# Swap by swap: a nanobody against a Dabb family protein

The target is a Dabb family protein from unclassified Oceanispirochaeta.

Target sequence: MVRHIVLFSFNYPLDSNEVQELNSNFDKLPSLIPEVVKYAAGSNMSPENLEKGYQMCYVLDFKDAKDRDTYLVHPHHKAFVESAKPVLKDVLVFDFVPGEV

Starting nanobody, numbered sequentially: QVQLVESGGGLVQAGGSLRLSCAASGSDFSILYAGWYRQAPGKQRELVAVIDNNGAADYADSVEGRSTISSDNAKNTVYLQLSSLKPEDTAVYYCNAVVRFLRRPGAKEGYWGQGTQVTVSS

Structure prediction before any mutation:
């Protein structure tokens, strides 16, 4: 399993129409791209003030790295990226393989 | 925890119809976006239809004109009506949904069902 973690910082307030539309489009990807086996997303609730300006976190799980690569080049993902560019101030991506039991 | 349970599959003769249901069990959420996929033996899983929380739907070319996706948001249930069924429609049909939690409106999760078999005989 590959876990794909995405953090976004926006050029607009979190409650703006621009960010709400971006999140609506992101929330469709797990249904439009079957390689996504798990999805979770949410806004920061940490009290430590260490988020460094990142406001939303999205976590996607894939069966393997091949399926993660298929997601990254998928036409729906590419369309999302193009629509998101003017809204995004910064992006952090971190992929890892969760521990196996 | 949210679980998606598909039902309504079975054996049907060509030209027939089936209505598939995807019930989202659990509490304190609403469905934002949902879809139906199918996977035939030896093939990749393919999109059949998707619907958003305003009822806007989109369909794969292979089922356009022969399928209708709908939702009952009060029951957290998504339906797929299949008509004019062909042997090529034989597959396991899977439901997917992204939900928003009502008590944590920034929190969203995506789920898959376990699938329901549709078999179309000639």
């Amino acid at each position: 399993m590959v876990r794909h973690i995405v953090l976004f910082s926006f050029n607009y307030p979190l409650d703006s129409n621009e960010v709400q539309e971006l999140n609506s489009n992101f929330d469709k990807l797990p249904s439009l791209i079957p390689e996504v086996v798990k999805y979770a997303a949410g806004s920061n609730m940490s009290p430590e003030n260490l988020e460094k300006g990142y406001q939303m976190c999205y976590v996607l799980d894939f069966k393997d790295a091949k399926d993660r690569d298929t997601y990254l080049v998928h036409p729906h993902h590419k369309a999302f990226v193009e629509s998101a560019k003017p809204v995004l101030k910064d992006v952090l991506v971190f992929d890892f393989v969760p521990g196996e039991v | 925890q949210v679980q998606l349970v598909e039902s309504g599959g079975g054996l049907v003769q060509a030209g027939g119809s089936l209505r598939l249901s995807c019930a989202a069990s659990g509490s304190d959420f609403s469905i934002l976006y949902a879809g139906w996929y199918r996977q035939a033996p030896g093939k990749q899983r393919e999109l059949v239809a998707v619907i958003d929380n305003n009822g806007a739907a989109d369909y794969a070319d292979s089922v356009e004109g022969r399928s209708t996706i709908s939702s009952d948001n009060a029951k957290n249930t998504v339906y797929l009506q299949l008509s004019s069924l062909k042997p090529e429609d034989t597959a396991v049909y899977y439901c997917n949904a992204v939900v928003r939690f009502l008590r944590r409106p920034g929190a969203k999760e995506g789920y898959w069902g376990q699938g329901t078999q549709v078999t179309v005989s000639s």

Every structure and binding effect here comes from computation, not experiment.

## Step 1: Y33F

Say we put Y33F into the binder's CDR1. Is the prediction a gain, a loss or no real change?

Result: No real change. Phenylalanine rests against target K28, S31 and L32 just as tyrosine does, suggesting the hydroxyl adds little. The starting design remains our reference.

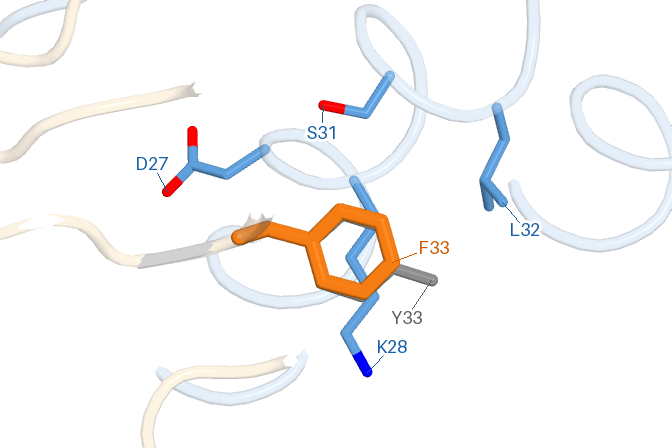
Y33F beside target D27, K28, S31 and L32, with the old side chain gray, the new one orange and target residues blue. Throughout, dashed lines are the polar contacts of just the one model drawn; the text counts only contacts that most of the models share.

## Step 2: Y33R

How does predicted affinity respond to Y33R?

Result: It falls sharply, and the binder has no reliable placement. Arginine may be a poor substitute for a ring lying between the target's greasy L32 and positive K28.

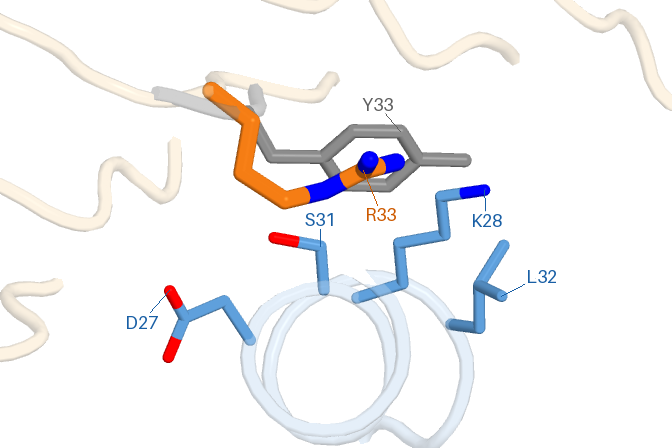
Y33R with target D27, K28, S31 and L32.

## Step 3: A107R

Does A107R, in CDR3, leave modelled binding better or worse than the reference?

Result: Worse. Alanine grazes target A41 and G42, while arginine grazes only A41. The longer side chain finds no new partner, and binder Y37 loses its side-chain packing against target L32.

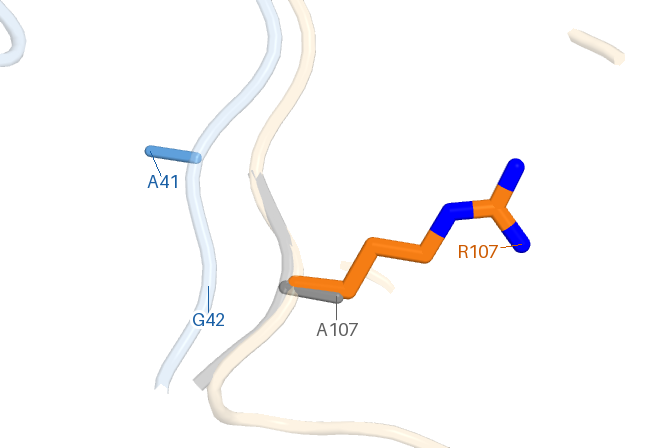
A107R near target A41 and G42.

## Step 4: A34G

Does the CDR1 variant A34G gain or lose predicted affinity?

Result: It loses affinity. Alanine's light touch on target S31 disappears, as does binder N96's hydrogen bond to the S31 backbone. Flexible glycine may loosen this patch.

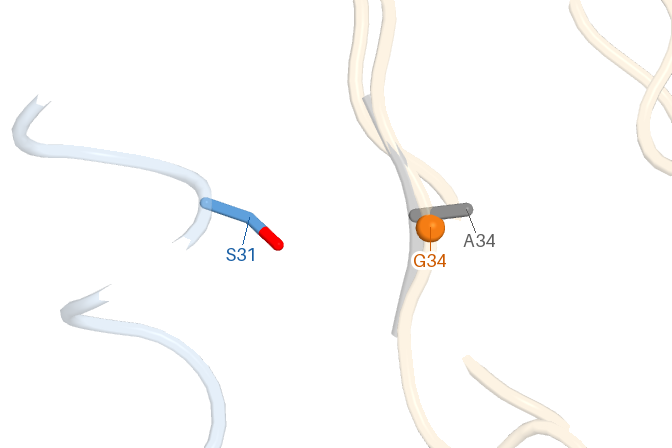
A34G near target S31.

## Step 5: E109K

What is the computed verdict on E109K, in CDR3?

Result: Unfavourable. Glutamate sits against target A40, whereas lysine only brushes Y39 and A40. Binder Y37, N96 and W112 also lose contacts, so reversing the charge seems to unsettle the wider interface.

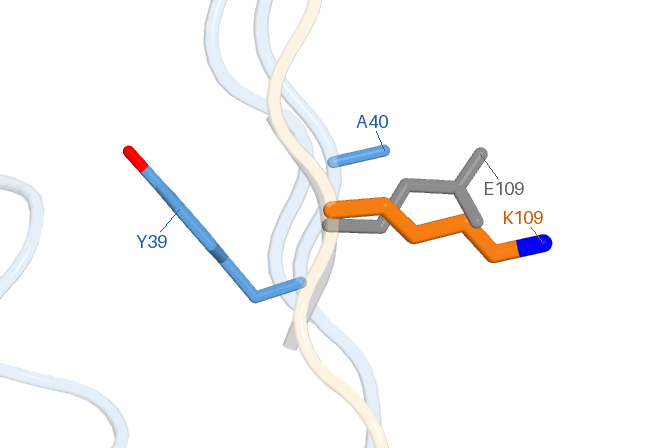
E109K beside target Y39 and A40.

## Step 6: Y33A + F101Y

Is Y33A + F101Y predicted to be beneficial, detrimental or neutral?

Result: Strongly detrimental, with no dependable model of the complex. In the reference, CDR3's F101 makes no lasting target contact, while Y33 covers target K28, S31 and L32. Losing that ring is the likelier cause, though the swaps are not separated.

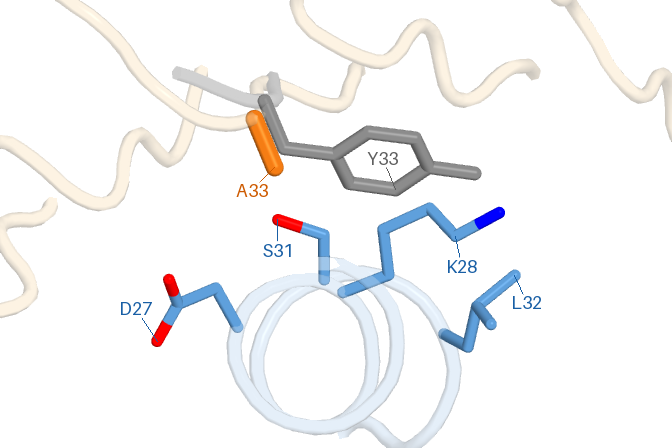
Y33A with target D27, K28, S31 and L32.

## Step 7: G110E

Say we introduce G110E in CDR3. Should we expect a gain, a loss or no real change?

Result: A large predicted loss, leaving the binder's position uncertain. Glycine forms a backbone-to-backbone hydrogen bond with target Y39, on a strand. A carboxylate may be costly to bury beside that residue and nearby target P30.

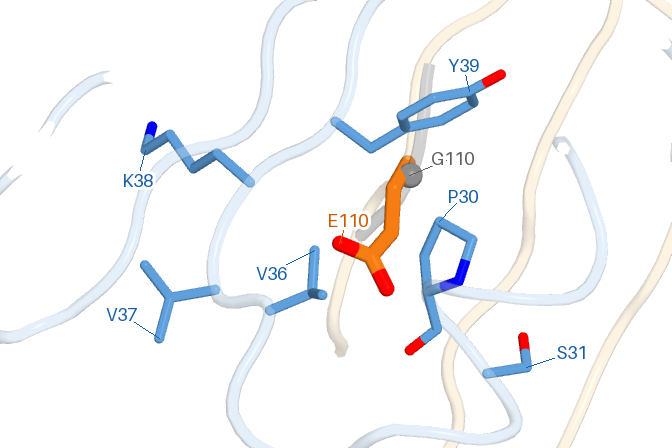
G110E with target P30, S31 and V36 through Y39.

## Step 8: L32R

What happens to predicted affinity with L32R in the binder's CDR1?

Result: It falls. Leucine skims target D27, and arginine skims S24 and D27 without forming a salt bridge. Binder Y37 also stops packing against the target's own L32. A nearby opposite charge is apparently not enough.

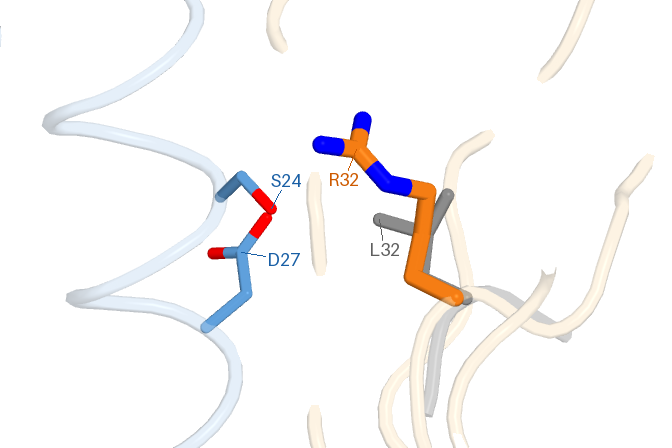
Binder L32R near target S24 and D27.

## Step 9: N96E

Is modelled binding better or worse with N96E, at the base of CDR3?

Result: Worse. Asparagine hydrogen-bonds to both the side chain and backbone of target S31. Glutamate keeps only the side-chain bond, plausibly because it lacks the amide's hydrogen donor. Binder Y33 also shifts from target S31 and L32 toward S24 and D27.

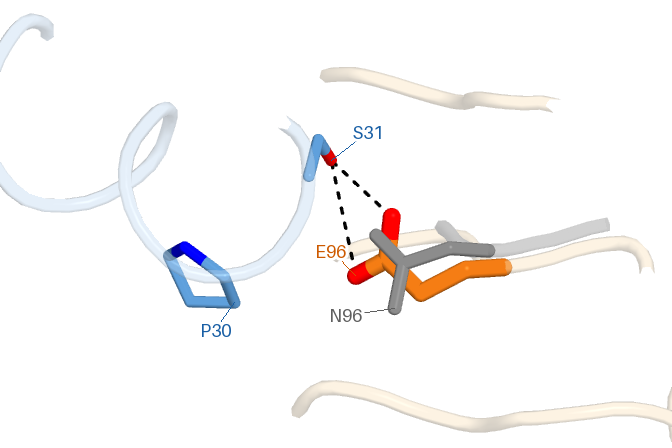
N96E beside target P30 and S31.

## Step 10: V98S

Does V98S, in CDR3, gain or lose predicted affinity?

Result: It loses a great deal, and no trustworthy pose emerges. Valine nestles among target D27, P30 and Y39. Serine is probably too small and polar to fill the space by the proline and tyrosine rings.

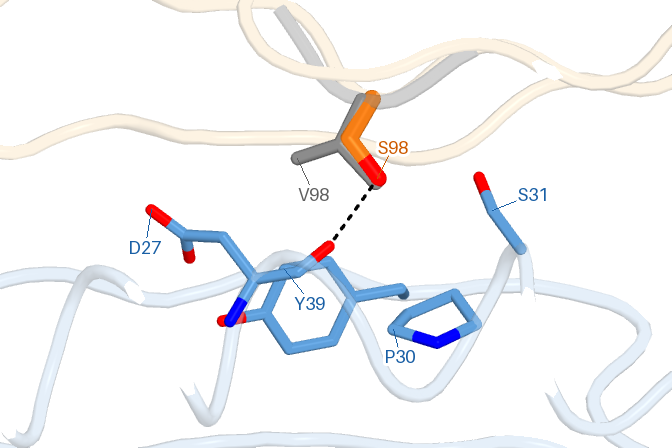
V98S with target D27, P30, S31 and Y39.

## Step 11: V50M + G110D

What verdict do the predictions give V50M + G110D?

Result: Unfavourable. In CDR2, methionine keeps valine's contact with target L32 and adds S31. Aspartate retains the backbone pairing with target Y39 and adds packing and hydrogen bonds at K38 and Y39. Yet binder Y33 slides off target S31 and L32, and binder Y37 loses its bond to the L32 backbone. Those losses may outweigh the additions, but neither swap can be blamed alone.

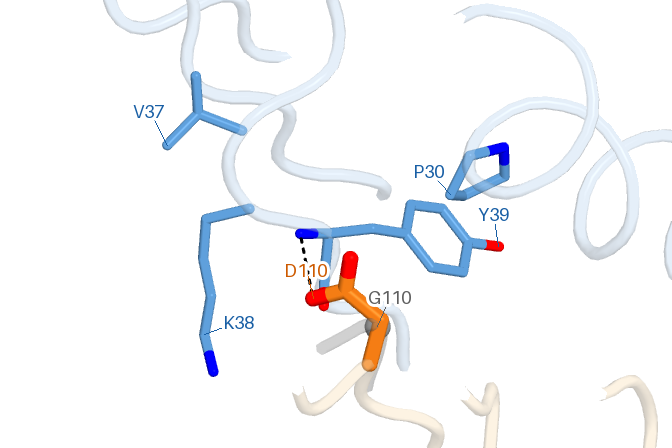
G110D with target P30, V37, K38 and Y39.

## Step 12: V50A

Which label fits the prediction for V50A: beneficial, detrimental or neutral?

Result: Detrimental. Alanine no longer reaches target L32, and binder Y33 and Y37 lose their packing there too. Y37 also leaves target P34. Valine seems to support a small hydrophobic cluster.

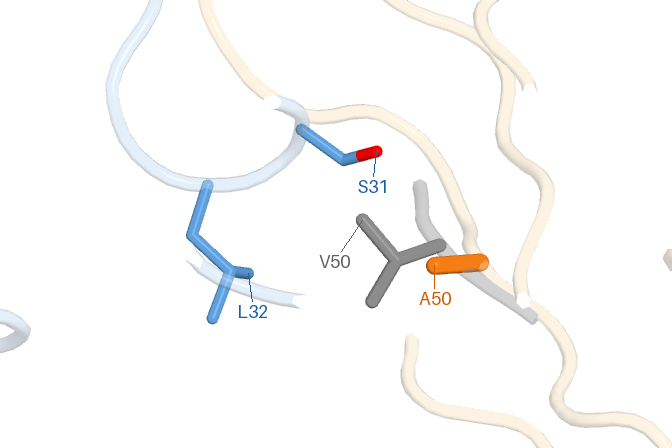
V50A near target S31 and L32.

## Step 13: P105R + K108R

Say we build P105R + K108R into CDR3. Gain, loss or no real change in predicted binding?

Result: Gain. Where proline makes no consistent contact, R105 hydrogen-bonds to the backbone of target N44 and leans on M45. R108 keeps lysine's salt bridge to target D27 and backbone pairing with A41, and adds packing against Y39 and A41. Arginine's broad, flat tip may suit that surface, although either swap could drive the gain. This pair becomes the reference.

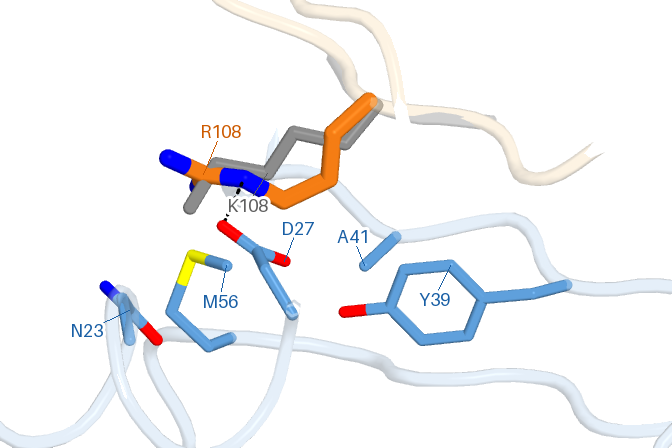
K108R with target N23, D27, Y39, A41 and M56.

## Step 14: G106Y

How does G106Y, in CDR3, change predicted affinity?

Result: It rises. Glycine has no stable hold on the target, but tyrosine lies against its L14 and S43, and binder R108 now reaches target N23. The ring probably helps by covering unused, partly hydrophobic surface. G106Y joins the reference.

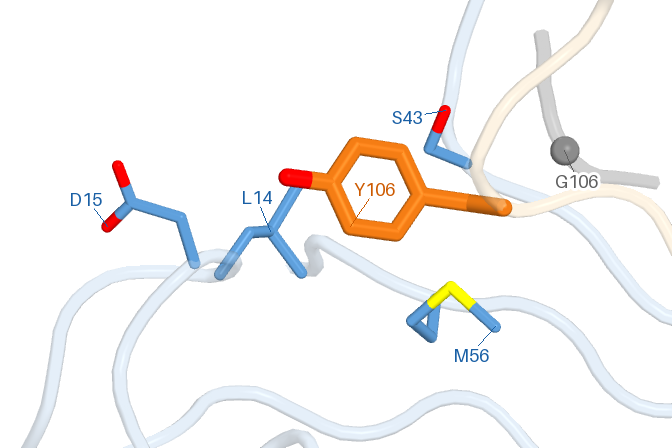
G106Y with target L14, D15, S43 and M56.

## Step 15: Y33G + A107P

Does Y33G + A107P model better or worse than the reference?

Result: Far worse, without a credible docked arrangement. Glycine removes the ring from target K28, S31 and L32, while proline may constrain CDR3 beside target A41 and G42. Either could contribute, though the result fits the earlier losses without an aromatic residue at 33.

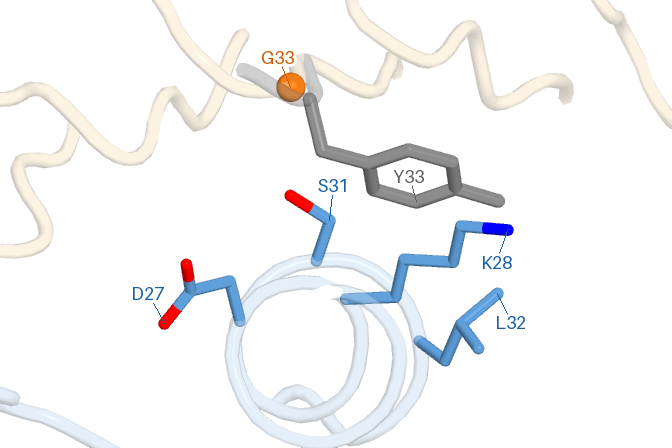
Y33G with target D27, K28, S31 and L32.

## Step 16: G110F

Is G110F expected to gain or lose affinity?

Result: It gains predicted affinity. Phenylalanine preserves the backbone pairing with target Y39 and settles against P30 and Y39. The backbone of binder R105 now bonds to target S43, and Y106 reaches target M56. In exchange, binder Y37 loses its bond to target L32, and W112 leaves target P34.

There is evidently room here, so the earlier acids may have offered unsuitable chemistry rather than too much bulk. G110F joins the reference.

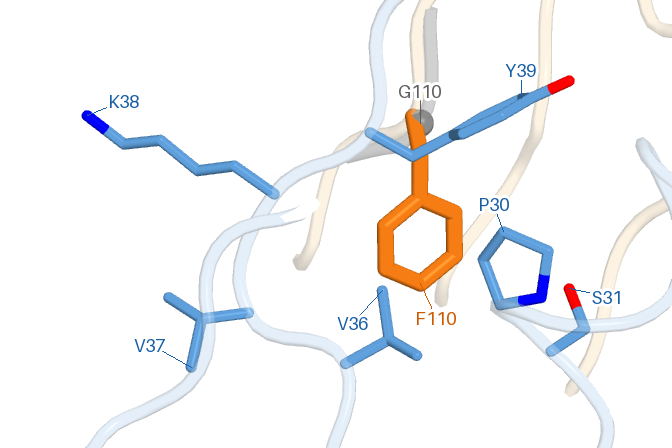
G110F with target P30, S31 and V36 through Y39.

## Step 17: Y33R + G35K

What is the computed verdict on Y33R + G35K, both in CDR1?

Result: Strongly unfavourable, and the complex cannot be modelled with confidence. Lysine might crowd the spot where glycine just brushes target S31. However, Y33R alone caused a large drop earlier, so G35K's share is unknown.

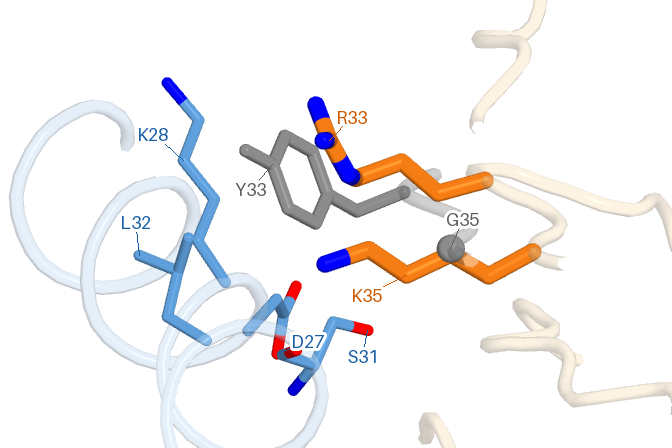
Y33R + G35K with target D27, K28, S31 and L32.

## The final design

The best design comes from step 16 and carries P105R + G106Y + K108R + G110F, all in CDR3. It is predicted to bind far better than the start, with a confidently modelled interface.

Final sequence: QVQLVESGGGLVQAGGSLRLSCAASGSDFSILYAGWYRQAPGKQRELVAVIDNNGAADYADSVEGRSTISSDNAKNTVYLQLSSLKPEDTAVYYCNAVVRFLRRRYAREFYWGQGTQVTVSS

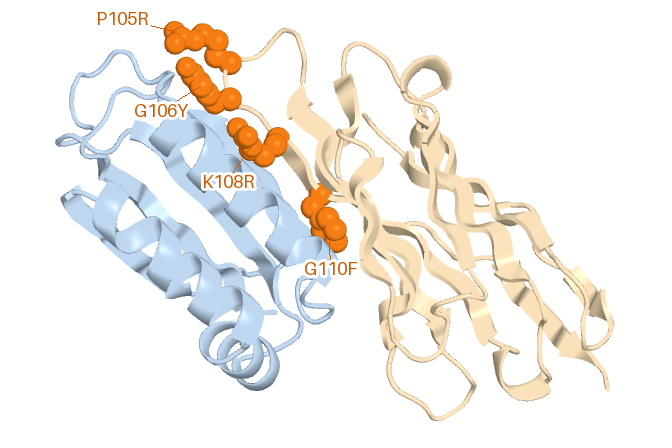
The final complex, with the target pale blue, the binder pale orange and side chains changed from the start as orange spheres.

## What this target wants

Around the target's K28–L32 helical patch, the predictions favor an aromatic ring at binder position 33, valine at 50 and asparagine at 96, with framework Y37 bonding to the backbone of target S31. Target P30 and Y39 appear to want hydrophobic partners, supplied by binder V98 and F110.

Along the target's Y39–A41 strand, the predictions favor backbone pairing through binder positions 108 and 110, with glutamate kept between them. A positive side chain at 108 meets target D27, and tyrosine at 106 extends the interface to target L14, S43 and M56. Arginines at 105 and 108 are supported only as a pair.

In the binder, the predictions argue against removing the ring at 33, shrinking 34, 50 or 98, placing acids at 96 or 110, and adding positive charge at 32, 107 or 109.